The target is the phage major capsid protein from unclassified Caudoviricetes, possibly a single domain of it.

Target sequence: MEYNNIYEKIDAVYQKSIIKINTATTHSIVRPDILVISEDVWKELLDYHRRVGNILRTFKGIPISVLVNGTDVIKFANYKVEEW

Starting minibinder sequence: SLSAEEILERYLRDQIRLAKEFDEKGIDDDELFLKKLRELAKKYFSASSSKKNFVVFKGKNGGADPPKSEDLKEIIEVFAKNNKPFRDLLKAQ

Predicted starting complex, target first:
């Protein structure tokens, strides 16, 4: 299904990328560590965030890496960038 | 010398630090951010990057570490598919 905005498009990929853990006593989500998006997607996401009144360079708290020479790339990965 | 994997790791780290710096300082200039991002990509993905004297990421145990597992490979594949300078760097390995 087509999406109303770029956030919904990225969110659809996010939902396919998470791992849900459901036990008798625990309901948790294993979230991706990084989001790689192409420059065109990143510009659309920034425009979306500015329309809703915020400036965020993350997606749901997940760090974003921008692929400068790509087009229509949305990829979550389980690679934690070492920092701090 | 640095491998393509090590170069990509440094690019990812520095890009995330750049984004944090912009957020922390309240810098609201997307064109400047993108310009600096392109500069980072040029810095790391040039043919001479493996020979440059960067502050070398040696891994957590020091020295040259083996390549990261399957986790980084997915990112490498995305970058290789979509970024010619990075593809050329991989081929030079």
């Amino acid at each position: 299904m087509e999406y109303n905005n770029i956030y919904e498009k990225i969110d659809a990929v996010y939902q396919k990328s998470i791992i849900k853990i459901n036990t008798a006593t625990t309901h948790s989500i294993v979230r991706p560590d990084i989001l790689v998006i192409s420059e065109d997607v990143w510009k659309e996401l920034l425009d979306y965030h500015r329309r809703v009144g915020n400036i965020l360079r993350t997606f749901k708290g997940i760090p974003i890496s921008v692929l400068v020479n790509g087009t229509d790339v949305i990829k979550f990965a389980n690679y934690k960038v070492e920092e701090w | 010398s640095l491998s393509a994997e090590e170069i990509l790791e440094r690019y990812l780290r520095d890009q995330i630090r750049l984004a944090k710096e912009f957020d922390e300082k309240g810098i609201d200039d997307d064109e400047l951010f993108l310009k600096k991002l392109r500069e980072l990509a040029k810095k790391y993905f040039s043919a001479s990057s493996s020979k440059k004297n960067f502050v070398v990421f040696k891994g957590k145990n020091g020295g040259a570490d083996p390549p990261k597992s399957e986790d980084l490979k997915e990112i490498i594949e995305v970058f290789a598919k979509n970024n010619k300078p990075f593809r050329d760097l991989l081929k030079a390995q």

All structures and binding effects here are computed and would need experiments to confirm them.

Modeling suggests that, upon Leu37Phe in helix 2, the binder retains about the same affinity. The leucine rests against target Val66 and Val68, while the ring touches Trp42 and Val66, and binder Gln15 stops packing against Val66. The trade appears even, and Leu37 stays.

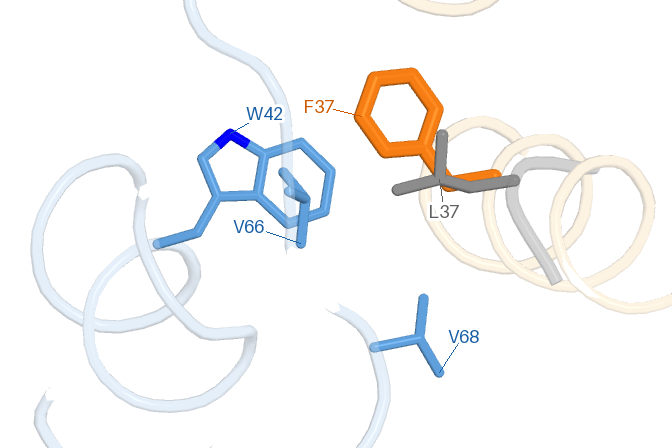
Leu37Phe is shown with the old side chain in gray, the new one in orange, and target Trp42, Val66 and Val68 in blue. Dashes in these pictures mark polar contacts in a single prediction; the description keeps to bonds found in a majority of the models.

Should Leu12Phe be made in helix 1, recognition of the target is predicted to deteriorate. The leucine lies against target Tyr79. The candidate has no reliable bound structure, so a poor fit of the larger ring is only a guess. Leu12 is kept.

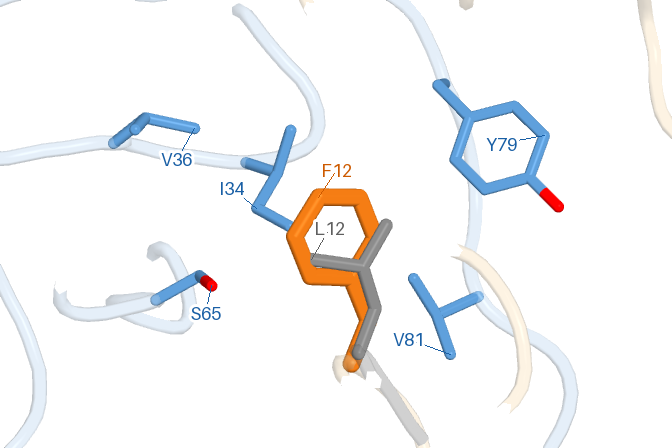
Leu12Phe appears with target Ile34, Val36, Ser65, Tyr79 and Val81.

The next candidate carries Phe33Tyr in helix 2 and is predicted to bind more strongly, so it becomes the working design. Both rings sit against target Trp42 and Arg57. A hydroxyl may suit the polar surroundings of the arginine, but no new contact explains the gain.

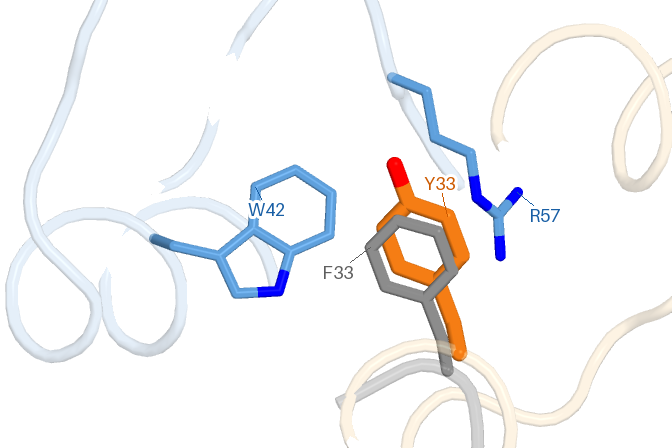
Phe33Tyr is drawn beside target Trp42 and Arg57.

With Phe57Tyr in helix 3, modeled affinity holds about steady. Either ring touches target Trp84. Elsewhere, binder Asp23 gains packing against target Arg57 and binder Arg38 hydrogen bonds to target Asn69, without evident benefit. The change is set aside.

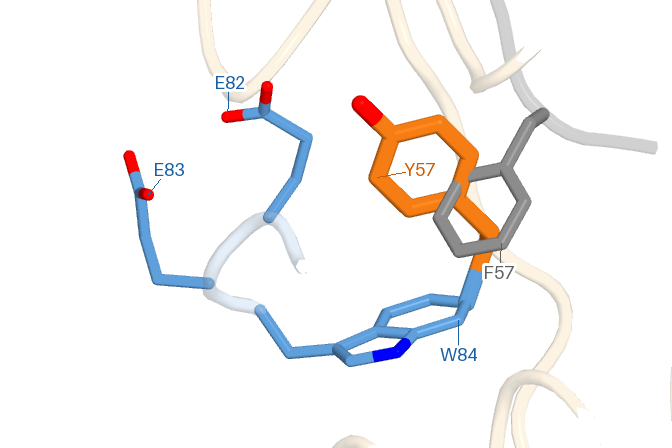
Phe57Tyr is shown near target Glu82, Glu83 and Trp84, with the old binder laid onto the new pose.

If Leu12Phe and Phe57Met are made together, recognition is expected to worsen. Met57 still touches target Trp84, and Phe12 reaches target Ile34, Val36 and Ser65 as well as Tyr79. Although other contacts form nearby, binder Asp71 and Ile75 lose their packing on Tyr79, and binder Val78 leaves target Lys75. The ring may crowd helix 4, which would fit its result alone. Neither change is kept.

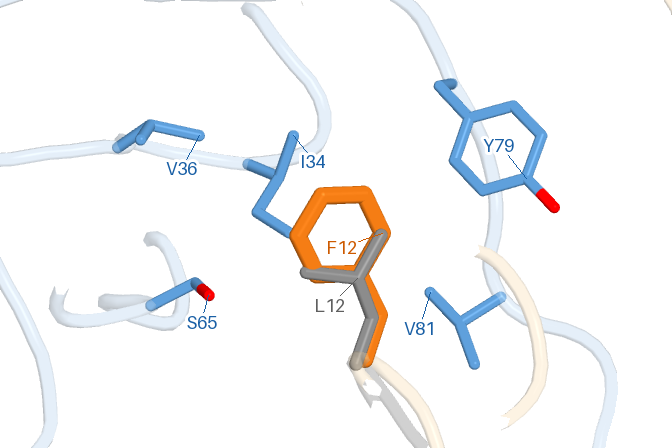
Leu12Phe is seen among target Ile34, Val36, Ser65, Tyr79 and Val81.

A candidate with Gln15Glu in helix 1 is computed to bind more strongly than the working design, and replaces it. Both side chains touch target Ser65 and hydrogen bond to it and to the backbone of target Val66. A charged carboxylate may accept such bonds more strongly than an amide. The gain could also lie elsewhere: binder Arg17 and Asp23 add bonds to the target backbone at Trp84 and Arg57, respectively, though binder Tyr11, Leu12 and Ala19 lose contacts.

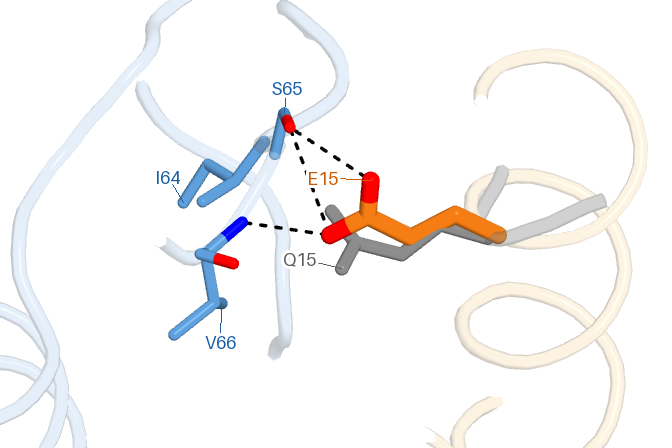
Gln15Glu appears alongside target Ile64, Ser65 and Val66.

Modeling suggests that, upon Asp29Asn and Leu37Phe, the binder loses much of its affinity. Loop position 29 only grazes the target either way, and Phe37 keeps the leucine's contacts with target Val66 and Val68. However, binder Asp23 and Ile27 lose hydrogen bonds to target Arg57, which may reflect a disturbed loop. Leu37Phe was neutral only in an earlier design, so the cause is not isolated. Both changes are dropped.

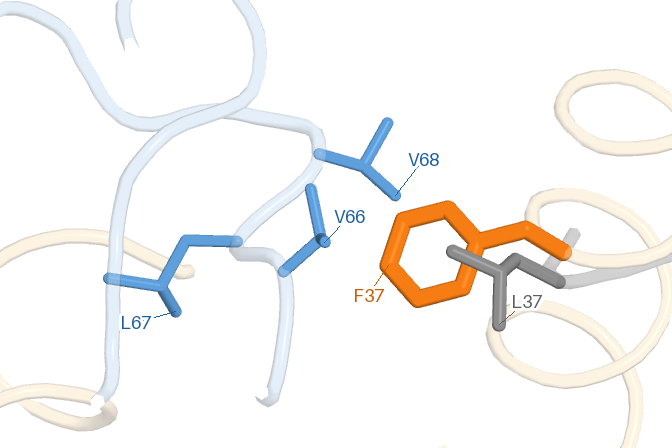
Leu37Phe is drawn with target Val66, Leu67 and Val68.

Should Ser69Asn in a loop and Glu74Gln in helix 4 be made, recognition is predicted to continue largely unaltered. Position 69 still just brushes target Tyr79, and Gln74 lies along target Lys75 as the glutamate does. Binder Arg17 loses its hydrogen bond to target Trp84, and binder Lys20 its salt bridge to target Glu83, apparently at little net cost. The working design stands.

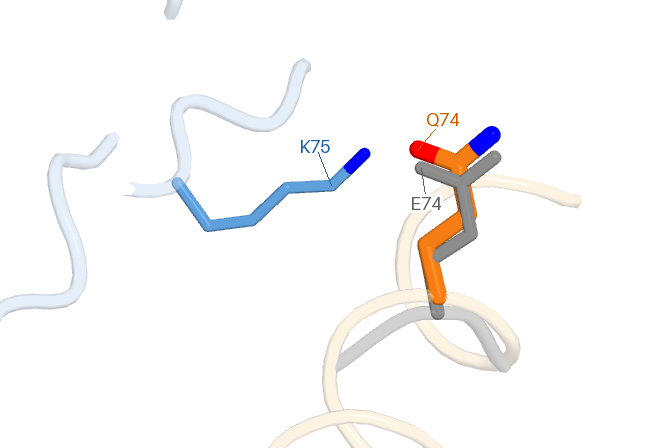
Glu74Gln is shown next to target Lys75.

Another candidate combines Ala19Trp in helix 1 with Arg38Met in helix 2, and is predicted to bind far more weakly than the working design. Beforehand, Ala19 lies at the edge of contact with target Arg57, and Arg38 touches target Val68. Tryptophan may be too bulky here, but without a dependable complex or separate tests the cause is uncertain. Neither is adopted.

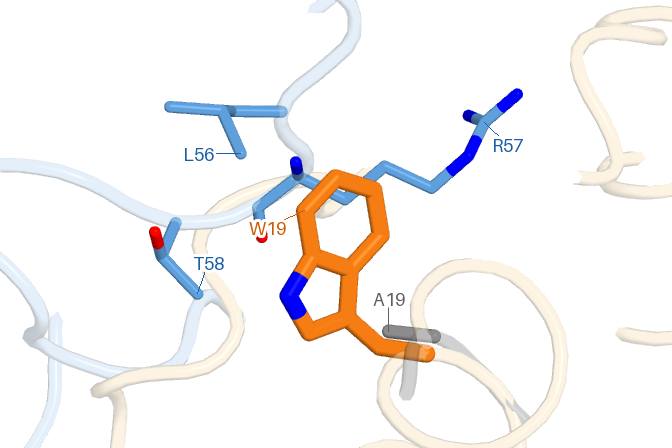
Ala19Trp is laid onto the earlier design's pose near target Leu56, Arg57 and Thr58.

With Phe57Tyr and Val78Ile together, the binder gains modeled affinity. Position 57 now has no consistent target contact with either ring. In helix 4, Ile78 keeps the valine's contact with target Lys75 and also reaches target Leu67, while binder Ala19 settles against target Arg57. Since Phe57Tyr alone was neutral earlier, the added hydrophobic packing is a plausible cause, though Val78Ile is not tested alone. Both changes enter the working design.

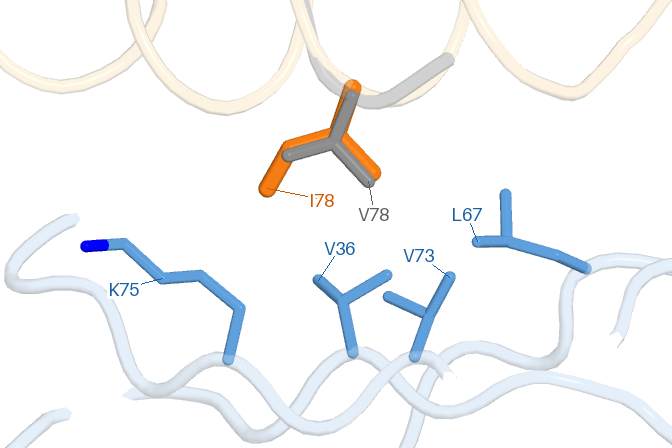
Val78Ile appears with target Val36, Leu67, Val73 and Lys75.

If Tyr33Pro is made, recognition is expected to deteriorate sharply. Proline removes the ring that lies against target Trp42 and Arg57 and, lacking a backbone NH, probably disrupts helix 2. No trustworthy bound arrangement emerges, and Tyr33 stays.

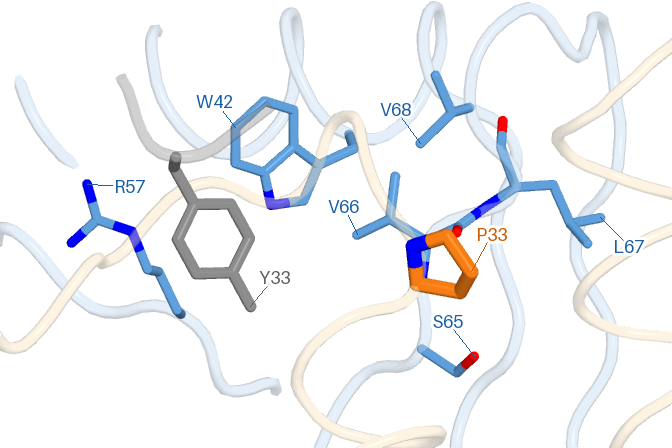
Tyr33Pro is laid onto the earlier design's pose near target Trp42, Arg57 and Ser65 through Val68.

The Glu15Ile candidate is computed to bind far more weakly than the working design, and cannot be placed reliably on the target. An isoleucine side chain cannot form the glutamate's hydrogen bonds to target Ser65 and the Val66 backbone, so it likely leaves those polar groups unpartnered. Glu15 is retained.

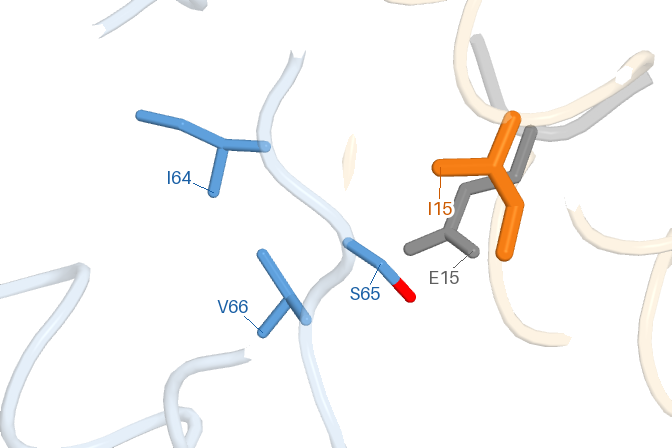
Glu15Ile is drawn beside target Ile64, Ser65 and Val66.

Modeling suggests that, upon Leu34Tyr in helix 2, the binder loses affinity. The leucine contacts target Glu39 and Trp42, whereas the tyrosine touches Trp42 and Lys43 and hydrogen bonds to Trp42. Binder Arg38 gains a salt bridge to target Glu39, but binder Arg13, Asp28 and Asp30 lose packing against target Val81, Ile55 and Trp42, respectively. Accommodating the ring may cost more than the new bonds return, and Leu34 remains.

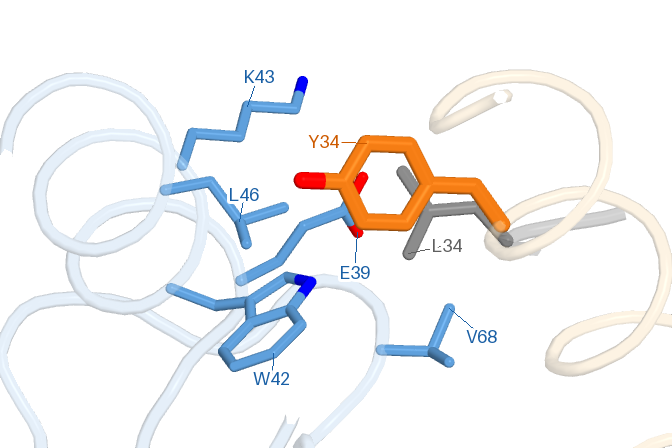
Leu34Tyr is seen among target Glu39, Trp42, Lys43, Leu46 and Val68.

Should Leu37Phe and Ile78Ala be made, recognition is predicted to fall steeply. In the working design, Leu37 meets target Val66 and Val68, and Ile78 meets target Leu67 and Lys75. Alanine is probably too short to cover the latter pair, but the candidate yields no credible complex and Phe37 may contribute. Both changes are discarded.

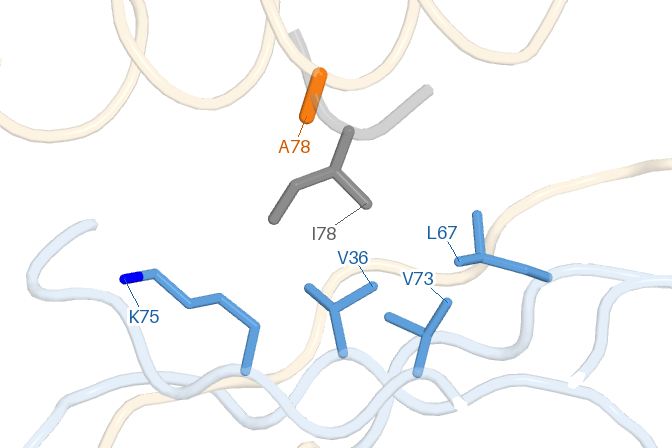
Ile78Ala is laid onto the earlier design's pose beside target Val36, Leu67, Val73 and Lys75.

A candidate with Asp71Asn in helix 4 is expected to bind about as strongly as the working design. Both residues contact target Asn78 and Tyr79. The asparagine adds a hydrogen bond to the Asn78 backbone, perhaps offset by binder Glu74 losing its packing against target Lys75. Asp71 stays.

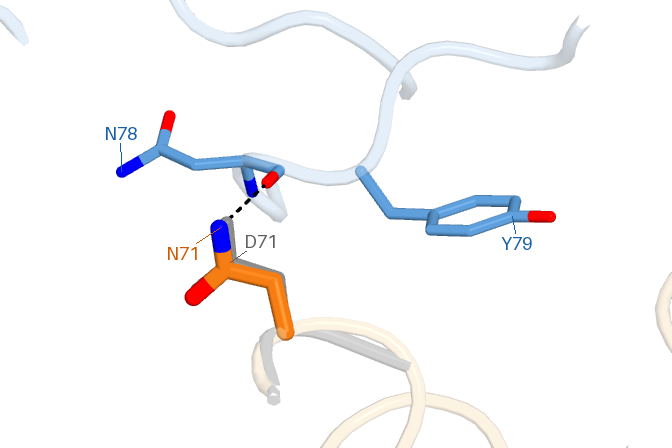
Asp71Asn appears next to target Asn78 and Tyr79.

With Ile16Arg in helix 1 and Phe79Glu in helix 4, modeled affinity drops. Position 16 still touches target Pro63 and Val81, and position 79 target Leu67, but both now bring charge to nonpolar partners, which is probably costly. Despite some new contacts elsewhere, binder Asp23 also loses its packing against target Leu56 and Arg57 and its bond to the Arg57 backbone. The two effects cannot be separated, and neither change is kept.

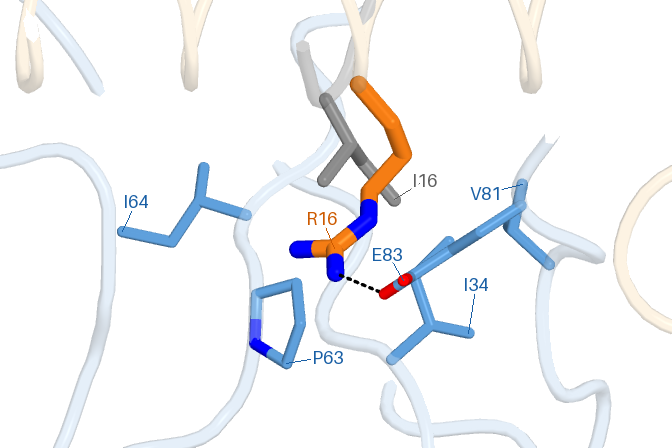
Ile16Arg is shown with target Ile34, Pro63, Ile64, Val81 and Glu83.

The best design overall carries Gln15Glu, Phe33Tyr, Phe57Tyr and Val78Ile. It is predicted to bind far better than the start, with a confidently modeled interface.

Final sequence: SLSAEEILERYLRDEIRLAKEFDEKGIDDDELYLKKLRELAKKYFSASSSKKNFVVYKGKNGGADPPKSEDLKEIIEIFAKNNKPFRDLLKAQ

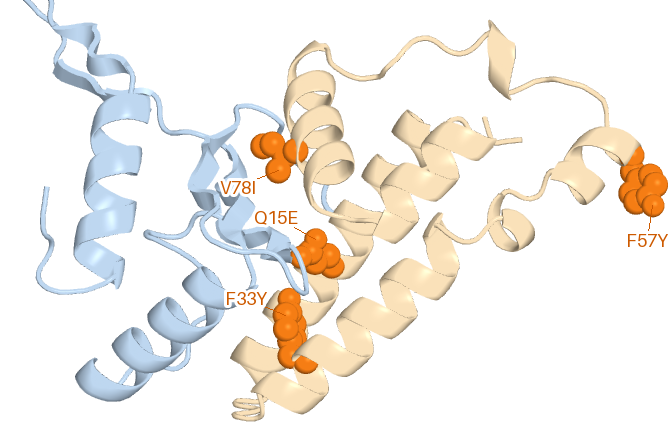
The final complex shows the target in pale blue and the binder in pale orange, with side chains that differ from the start as orange spheres.

The predictions favor a binder that covers the target's strands with hydrophobic side chains while supplying a hydrogen-bonding partner for target Ser65 and the Val66 backbone. Of the residues tried at binder position 15, glutamate serves best. Around it, binder Leu12, Leu72 and Ile75 meet target Tyr79, binder Ile16 meets target Pro63 and Val81, binder Leu37 meets target Val66 and Val68, and binder Ile78 and Phe79 meet target Leu67. Beside target Trp42 and Arg57, the models prefer an aromatic ring at position 33, especially tyrosine, with acidic binder Asp23, Asp28 and Asp30 pairing with the basic patch of target Arg50 and Arg57.

The predictions disfavor aromatic replacements for binder Leu12 and Leu34, isoleucine at 15 and proline at 33. On the less certain evidence of paired changes, they also argue against charge at 16 and 79, bulk at 19, asparagine at 29 and a short side chain at 78.